The target was the Mce-associated membrane protein from Aeromicrobium sp. Root495, possibly a single domain of it: MLANVAFLVVQDPSADALSEDEQTALTSAEARVGAMLTFSHSDLQADLSVARSNATGSFQKKYSRLLDSIVASSAGREKVTTRSVVTSAGVERTRGSSVTVLALVRSTTTVGSRKPAAEQLQLRVTLRPVQGQWLISDLRPI

The starting antibody Fv, numbered sequentially along each chain, was: VH: QVQLVQSGAEVAKPGTSVKLSCKASGYPFAADEIQWVKQRPGQGLEWIGTIRPYDGRTGYAQKFQGKATLTADKSSKTVYMHLSSLASEDSAVYYCARIPYIVIFQNDYWGQGTSVTVSS VL: DIVMTQSHLSMSTSLGDPVSITCKASQDVYAFLAWYQQKPGQSPRRLIYSAGFQAIGVPDRFTGSGAGTDFTFTISSVQAEDLAVYYCQQQWQRPYTFGGGTKLEIK

Here is the predicted structure of the unmutated complex.
Amino acid sequence: MLANVAFLVVQDPSADALSEDEQTALTSAEARVGAMLTFSHSDLQADLSVARSNATGSFQKKYSRLLDSIVASSAGREKVTTRSVVTSAGVERTRGSSVTVLALVRSTTTVGSRKPAAEQLQLRVTLRPVQGQWLISDLRPI
Amino acid sequence: QVQLVQSGAEVAKPGTSVKLSCKASGYPFAADEIQWVKQRPGQGLEWIGTIRPYDGRTGYAQKFQGKATLTADKSSKTVYMHLSSLASEDSAVYYCARIPYIVIFQNDYWGQGTSVTVSS
Amino acid sequence: DIVMTQSHLSMSTSLGDPVSITCKASQDVYAFLAWYQQKPGQSPRRLIYSAGFQAIGVPDRFTGSGAGTDFTFTISSVQAEDLAVYYCQQQWQRPYTFGGGTKLEIK
Repeated sequence: MLANVAFLVVQDPSADALSEDEQTALTSAEARVGAMLTFSHSDLQADLSVARSNATGSFQKKYSRLLDSIVASSAGREKVTTRSVVTSAGVERTRGSSVTVLALVRSTTTVGSRKPAAEQLQLRVTLRPVQGQWLISDLRPI
Repeated sequence: QVQLVQSGAEVAKPGTSVKLSCKASGYPFAADEIQWVKQRPGQGLEWIGTIRPYDGRTGYAQKFQGKATLTADKSSKTVYMHLSSLASEDSAVYYCARIPYIVIFQNDYWGQGTSVTVSS
Repeated sequence: DIVMTQSHLSMSTSLGDPVSITCKASQDVYAFLAWYQQKPGQSPRRLIYSAGFQAIGVPDRFTGSGAGTDFTFTISSVQAEDLAVYYCQQQWQRPYTFGGGTKLEIK
């Protein structure tokens, strides 16, 4: 078992503190990852539109295709609501224009009227600047 | 640490039955399906069925209707597969594996497998 | 039942070369397609889920693409440890059927 994000102490070895770009990317990851992983059965299309707007590049296209598949699977199926919050995050590294963040996410899923089930997710988030905003260009479990 | 730990190897005589277990730890057990998969020596993966521990809902491949029965115990976070009327073709390794309900950024996990040998 | 077809039972390649394995579904499975690696004597390991997303701890050389009925799994630069059988599985509708597997051999 690899160490998880709960032990996340990640710093750029070349710096004692985060750069302005790294701080902005980190704040953006904390906000955008939660929004991307939050869905309500009652407003699914609106939630998915918000989720798509947090992503960029080829990742956005791949993610959008998955979200369309989730919509298809929910037609005539059980109502699903997922709420996700980033509980801890830190910058792993910066390479060129990309910043990589390690994030711990608490995701709570409710299916129909059943008792909610929570899971802790450990994610590597890659962000790139797009027209003055840091958008997610990759999101992977770690 | 997320794990699916399966019960130990079984040797059984034809016509008898066995009950295999799969114990989950480190994640919310009840919300996701646990699938069961058969693999005979030198052959591919064959889907048997699933169970959702929250409500005990099951689904089986037609080939395994009447052969396999899946149950779950939420308090011990354990699913069970009962194989009845054992025959030589039931000799295989049996895996349990998590299928995350949402299938977004949630991990699956596979048990280590349980070998069942049916011999006279 | 949805039939998953992997057209090649085996493929042979050299270290460092790319390789692609295909999987076709008999009906639309949207993006609900996973790829598994199974090394001799081991449990299957999921490498790709939801057609194109890498599972935990999976090296970047493993990628997946496709949607609907046609799916491709690619290793961009084959390593010695990639000797295994590769399976696709659709997770769209029960029974969640597997492809027949493709054995990758390293010269």

All structures and outcomes described here came from model predictions, and none was measured experimentally.

## Mutant 1

In the model, heavy-chain R98N + Q106N + light-chain A31N appeared to leave the antibody far worse at binding. Heavy-chain R98 had formed a salt bridge with target E119, and Q106 had hydrogen-bonded to the same glutamate. Neither shorter, neutral asparagine held a steady contact. Light-chain N31 lost the backbone hydrogen bond to target S69, and the pose shifted. Releasing E119 was a plausible cause, although the edits were not tested separately.

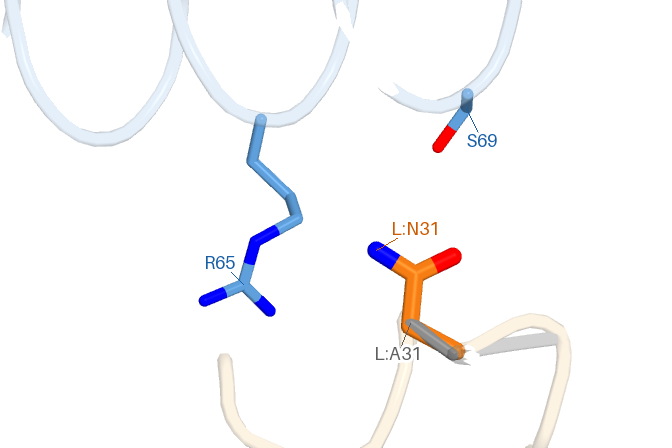
Light-chain A31N near target R65 and S69, with the old binder laid onto the new pose (old side chain gray, new one orange, target residues blue). These views use one predicted model apiece and draw its polar contacts as dashes; some don't hold up in repeat predictions, and the text doesn't count them.

## Mutant 2

The antibody carrying light-chain S50A + F53P was predicted to fall far short of the current lead, still the starting design. Both original residues had rested against target L66, and F53 also covered K62 and Y63. The mutant could not be placed reliably, so its contacts were unknown. Proline removes the aromatic surface and constrains the backbone, either of which might have disrupted this patch.

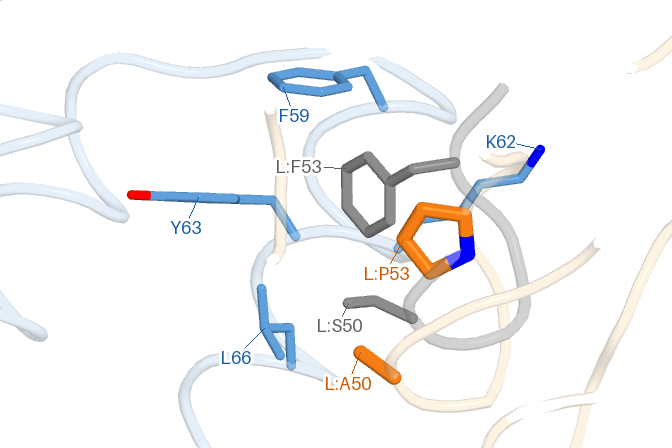
Light-chain S50A + F53P beside target F59, K62, Y63 and L66.

## Mutant 3

Introducing heavy-chain R98Y + light-chain S50D + I56L severely impaired predicted binding, and no dependable pose emerged. Tyrosine could not reproduce the salt bridge to target E119, and aspartate put a charge where serine had met the nonpolar target L66. Both seemed likelier causes than the conservative edit at light-chain I56, which had lain against target P141 and I142.

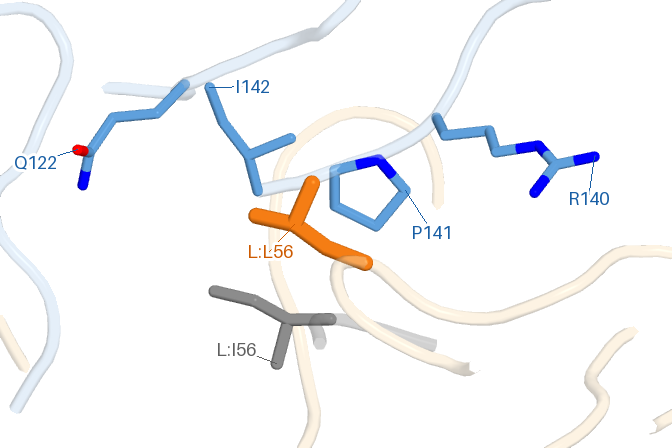
Light-chain I56L near target R140, P141 and I142, with the mutant laid onto the earlier pose.

## Mutant 4

Predicted binding under heavy-chain Q106A + light-chain F53Y was greatly weakened, again without a trustworthy pose. Alanine cannot supply glutamine's side-chain hydrogen bond to target E119. Tyrosine kept the ring that had met target K62, Y63 and L66, but added a hydroxyl, which is costly to bury without a partner. Either edit could have been responsible.

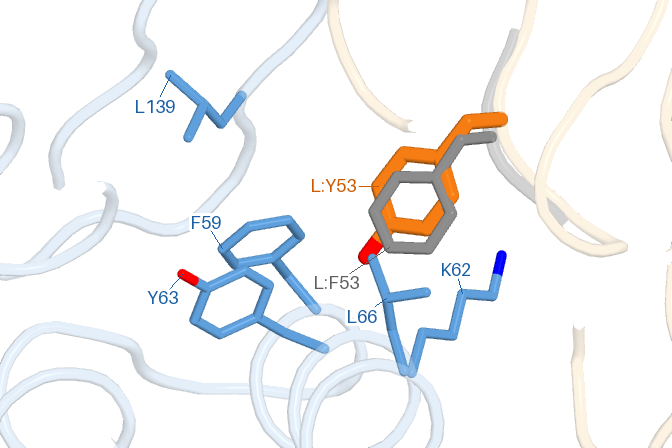
Light-chain F53Y beside target F59, K62, Y63, L66 and L139.

## Mutant 5

Light-chain A55G + W92F appeared to make the modelled antibody better at binding. Light-chain position 55 only grazed target P141 before and after. The smaller ring of F92 kept tryptophan's contact with target S73 but lost A72, while heavy-chain Y54 gained a contact with target V111. These small changes did not clearly explain the gain. Both edits were carried forward in the new lead.

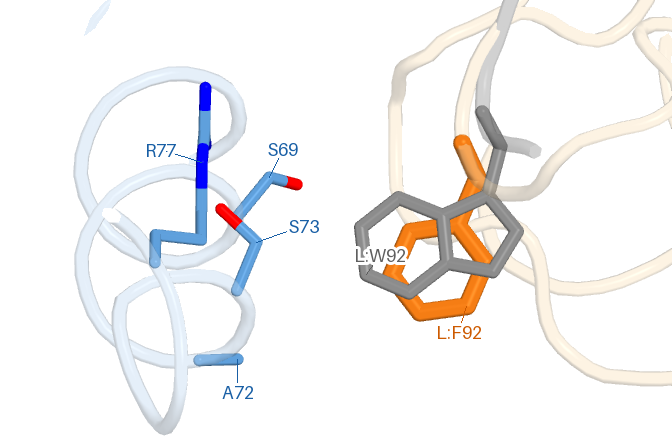
Light-chain W92F beside target S69, A72, S73 and R77.

## Mutant 6

With light-chain Y30I + Y49N + F53Y, the antibody was predicted to underperform the current lead by a wide margin, and its placement was uncertain. Light-chain Y30 had lain against target S69 and A72, a helical surface that a flat ring may cover better than a branched isoleucine. Framework residue Y49 had only brushed target P141. F53Y had now featured in another large loss, though again with other edits.

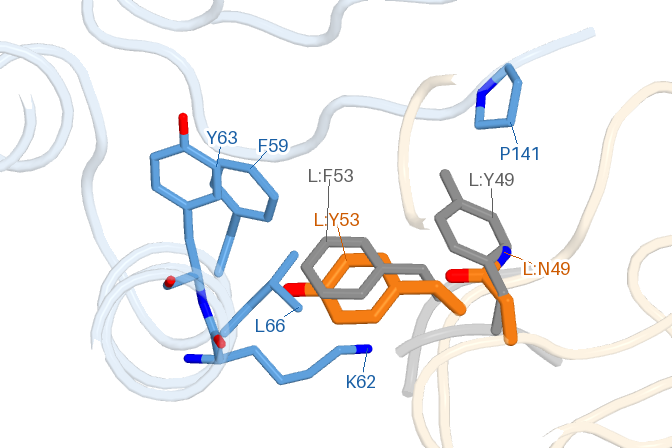
Light-chain Y49N + F53Y near target F59, K62, Y63, L66 and P141.

## Mutant 7

Heavy-chain R98I + light-chain Q54R sharply reduced predicted binding and left no reliable pose. Isoleucine removed the positive partner of target E119. Light-chain Q54 had hydrogen-bonded to target R140, so an arginine there would probably have faced a like charge. Both edits looked electrostatically unfavorable.

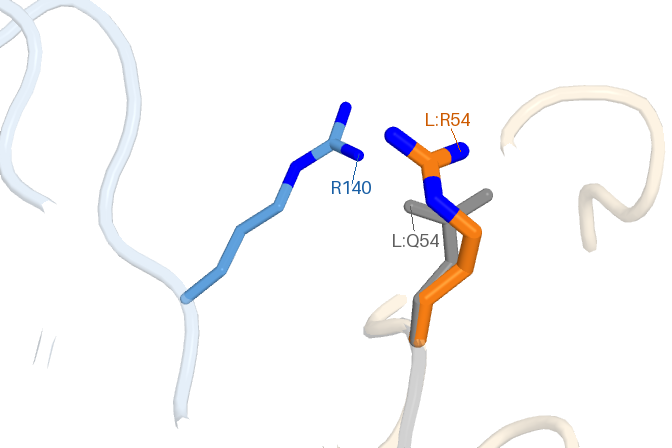
Light-chain Q54R near target R140, with the mutant laid onto the earlier pose.

## Mutant 8

Predicted binding under heavy-chain R52K + Y101T + I104L was roughly preserved. Lysine did not maintain arginine's salt bridge to target E78, and threonine gave up tyrosine's contacts with target V80 and V111. L104 met target L37 and L66, whereas isoleucine had met F39. Either the lost contacts mattered little or the new hydrophobic ones compensated. The edits were not kept.

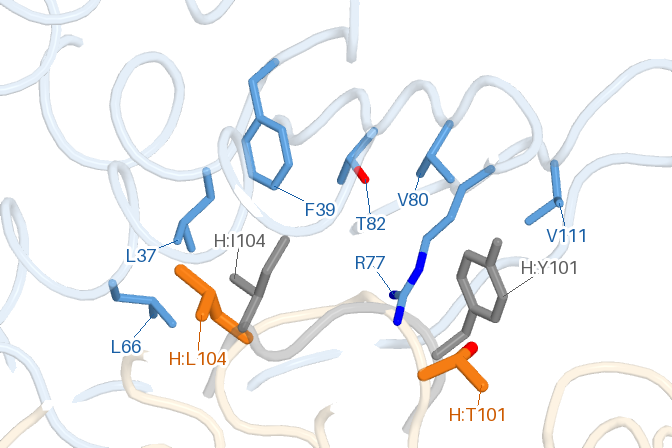
Heavy-chain Y101T + I104L among target L37, F39, L66, V80 and V111.

## Mutant 9

In the model, heavy-chain Y54V + light-chain F32G + G52A appeared to improve binding. Heavy-chain V54 retained contact with target V111 and R114, without tyrosine's hydrogen bond to E78. Light-chain G32 only skimmed target S69, where phenylalanine had covered S69, I70 and S73. Light-chain A52 rested against target K62 in place of glycine's backbone hydrogen bond.

Nearby, light-chain A31 gained contact with target R65 and F92 with target A72. Removing bulk may have let the light chain settle more comfortably against the helices, but no edit could be credited alone. This mutant became the current lead.

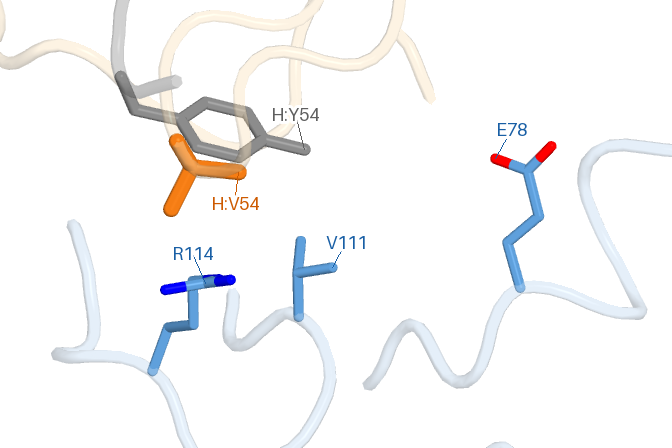
Heavy-chain Y54V beside target E78, V111 and R114.

## Mutant 10

The antibody bearing light-chain Y30L + G32E fell far below the current lead in predicted binding. Leucine only brushed the surface that tyrosine had covered at target S69 and A72. Glutamate pressed against S69 without forming a salt bridge, and light-chain A31 and S50 lost their contacts with target R65 and L66. Losing the ring, or placing an unpaired charge against the helix, could have accounted for this.

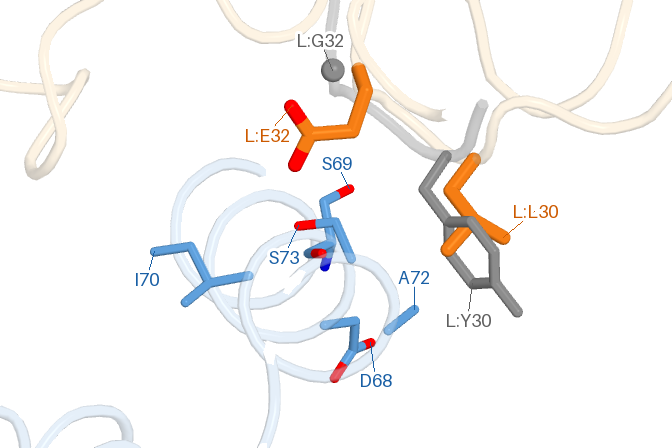
Light-chain Y30L + G32E beside target D68, S69, I70, A72 and S73.

## Mutant 11

Introducing heavy-chain P28T + V54I had little effect on predicted binding. Threonine loosened proline's contacts with target A117 and E119. Isoleucine stayed against target V111 and made a backbone hydrogen bond to R114. This edge of the interface seemed tolerant of modest changes, and the lead was unchanged.

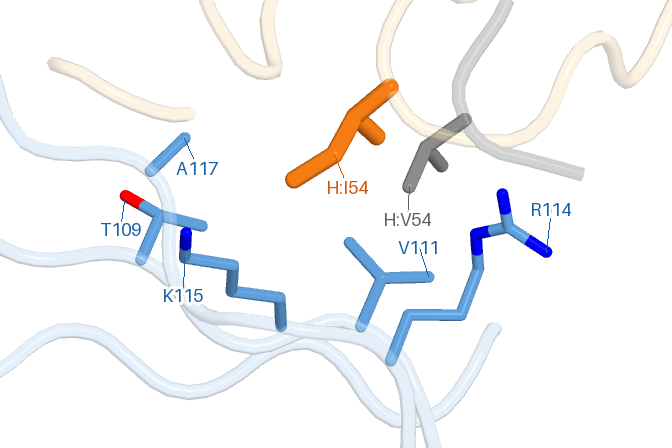
Heavy-chain V54I near target V111, R114 and A117.

## Mutant 12

Predicted binding under heavy-chain V103I + light-chain S50W + F53S was impaired. Heavy-chain I103 reached target L121, and light-chain W50 spread across target L66, S69 and I70. However, S53 lost target Y63 and only grazed K62 and L66. Light-chain A52 also let go of K62, and light-chain D60 lost its salt bridge to target R140. The added hydrophobic contacts evidently did not make up for what was disturbed.

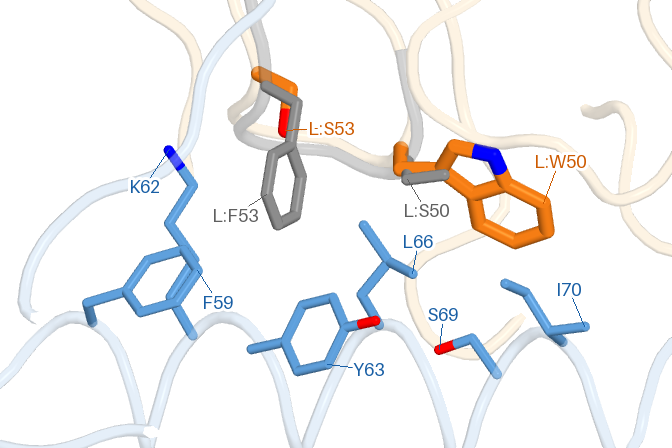
Light-chain S50W + F53S beside target K62, Y63, L66, S69 and I70.

## Mutant 13

Heavy-chain R98E + light-chain F53D appeared to leave the modelled antibody much worse at binding. E98 reversed the charge that had paired with target E119 and made no lasting contact. D53 stayed by target K62 and found a salt bridge to R65, but abandoned Y63 and L66, and the pose shifted. Charge repulsion and lost aromatic packing probably outweighed the new salt bridge.

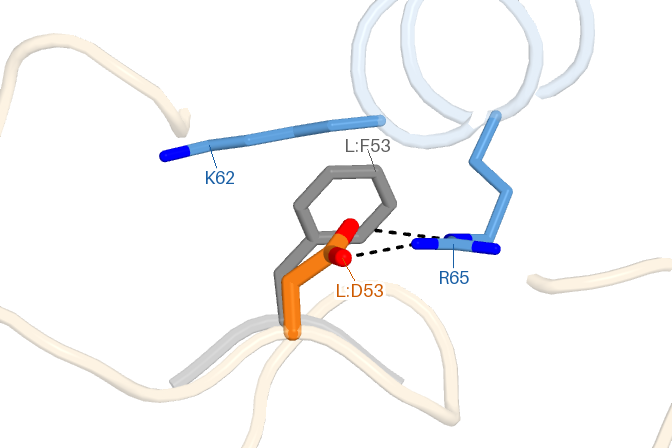
Light-chain F53D near target K62 and R65, with the old binder laid onto the new pose.

## Mutant 14

The antibody with heavy-chain Y101A + F105Y approximately matched the current lead in predicted binding. Alanine gave up hydrogen bonds to target E78 and the A75 backbone, along with most of tyrosine's packing. Y105 kept phenylalanine's contacts with target L37, L123, L139 and P141, and added a hydrogen bond to the L139 backbone, which may explain why a hydroxyl was tolerated here. As in mutant 8, heavy-chain Y101 seemed replaceable. Neither edit was kept.

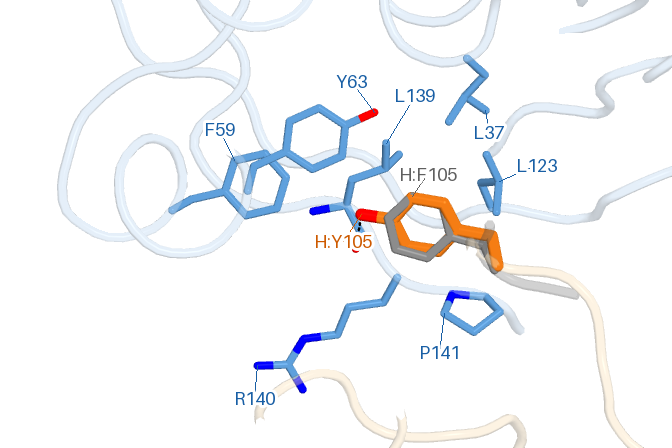
Heavy-chain F105Y among target L37, L123, L139, R140 and P141.

## Mutant 15

Introducing heavy-chain A30L + Y101F + light-chain F53Y impaired predicted binding. Heavy-chain L30 lost a faint contact with target A117, and F101 retained only target V80. Light-chain Y53 kept target K62 and L66 but lost Y63, as did heavy-chain I104, while light-chain S50 slipped off L66. Since more drastic edits at heavy-chain 101 had been tolerated, F53Y was the likeliest cause, though this remained an inference.

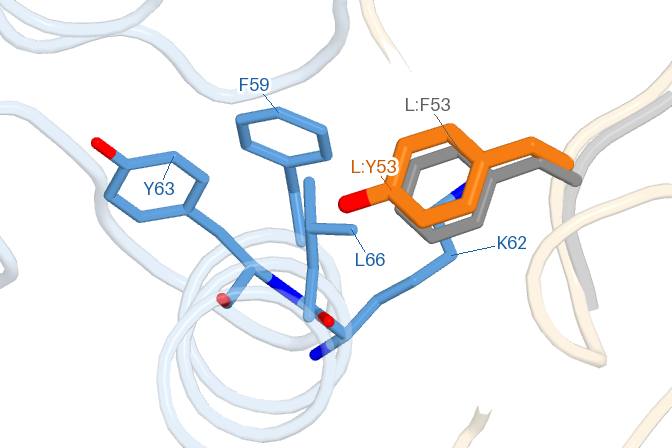
Light-chain F53Y beside target F59, K62, Y63 and L66.

## Mutant 16

Predicted binding under heavy-chain I102T + light-chain G32W was severely impaired. Threonine traded isoleucine's hydrophobic contact with target F39 for a hydrogen bond to T109. Tryptophan covered target S69, I70 and S73 and hydrogen-bonded to the S69 backbone. Yet heavy-chain P28 and V54 lost target A117 and V111, and light-chain A31 lost R65. The large ring may have wedged the partners apart, although the polar threonine could also have contributed.

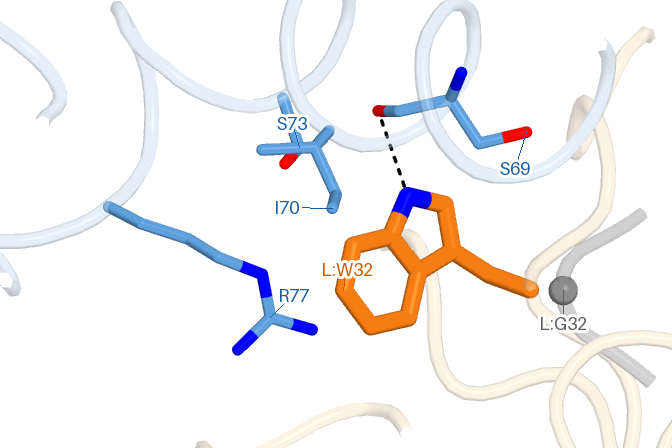
Light-chain G32W beside target S69, I70, S73 and R77.

## Mutant 17

In the model, heavy-chain V54L + I102P + I104V appeared to leave binding no better or worse. L54 kept target V111 but not R114. P102 met target I70 instead of F39, and V104 met L121 instead of L37, Y63 and L66. Heavy-chain Y101 gained target I70 and T82. The CDR-H3 loop seemed able to find alternative nonpolar partners, and the edits were not kept.

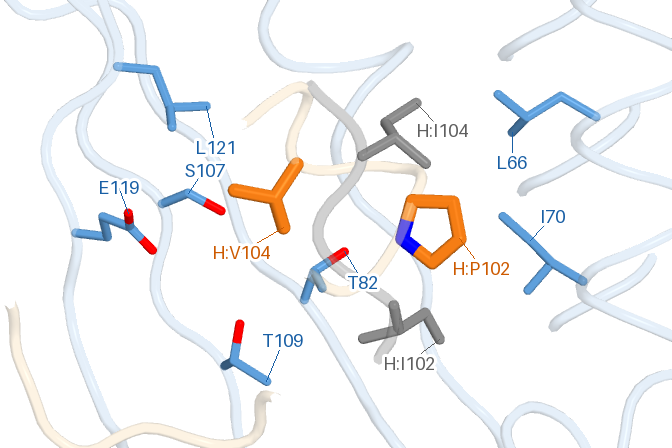
Heavy-chain I102P + I104V near target L66, I70, T109 and L121.

## What the predictions favored

The best design overall was mutant 9, carrying heavy-chain Y54V and light-chain F32G + G52A + A55G + W92F. It was predicted to bind far better than the starting design, with a confidently modelled interface.

Its sequence was: VH: QVQLVQSGAEVAKPGTSVKLSCKASGYPFAADEIQWVKQRPGQGLEWIGTIRPVDGRTGYAQKFQGKATLTADKSSKTVYMHLSSLASEDSAVYYCARIPYIVIFQNDYWGQGTSVTVSS VL: DIVMTQSHLSMSTSLGDPVSITCKASQDVYAGLAWYQQKPGQSPRRLIYSAAFQGIGVPDRFTGSGAGTDFTFTISSVQAEDLAVYYCQQQFQRPYTFGGGTKLEIK

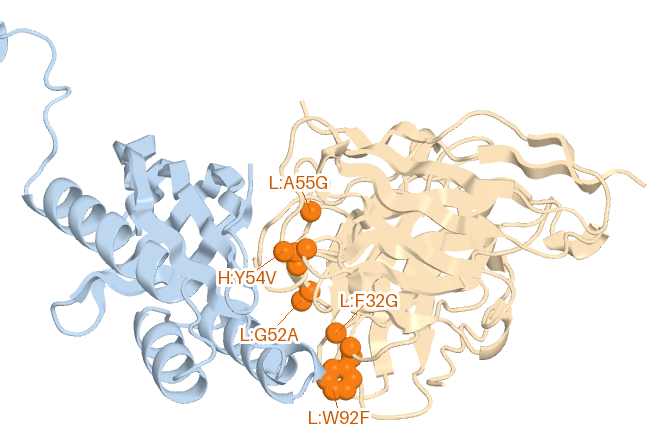
The final complex, with the target pale blue, the binder pale orange and the side chains that differ from the start as orange spheres.

The predictions favored a positive charge at heavy-chain 98 and glutamine at heavy-chain 106, both engaging target E119. They also favored phenylalanine at light-chain 53 against target K62, Y63 and L66, serine beside it at light-chain 50, and tyrosine at light-chain 30 against target S69 and A72. Every mutant that altered one of these positions fared worse, although none did so through a single edit.

Heavy-chain 102 and 104 suited nonpolar side chains, with some freedom of shape, and heavy-chain 105 accepted phenylalanine or tyrosine against target L37, L123 and L139. Heavy-chain 54 accepted valine, isoleucine or leucine beside target V111, while heavy-chain 28, 52 and 101 appeared less demanding. The best design paired glycine at light-chain 32 with alanine at 52 and phenylalanine at 92.

The predictions argued against leaving target E119 unpaired, placing a positive charge next to target R140, adding even a hydroxyl to light-chain F53, and filling light-chain 32 with tryptophan or glutamate. Extra local contacts offered no predicted benefit when the surrounding interface loosened.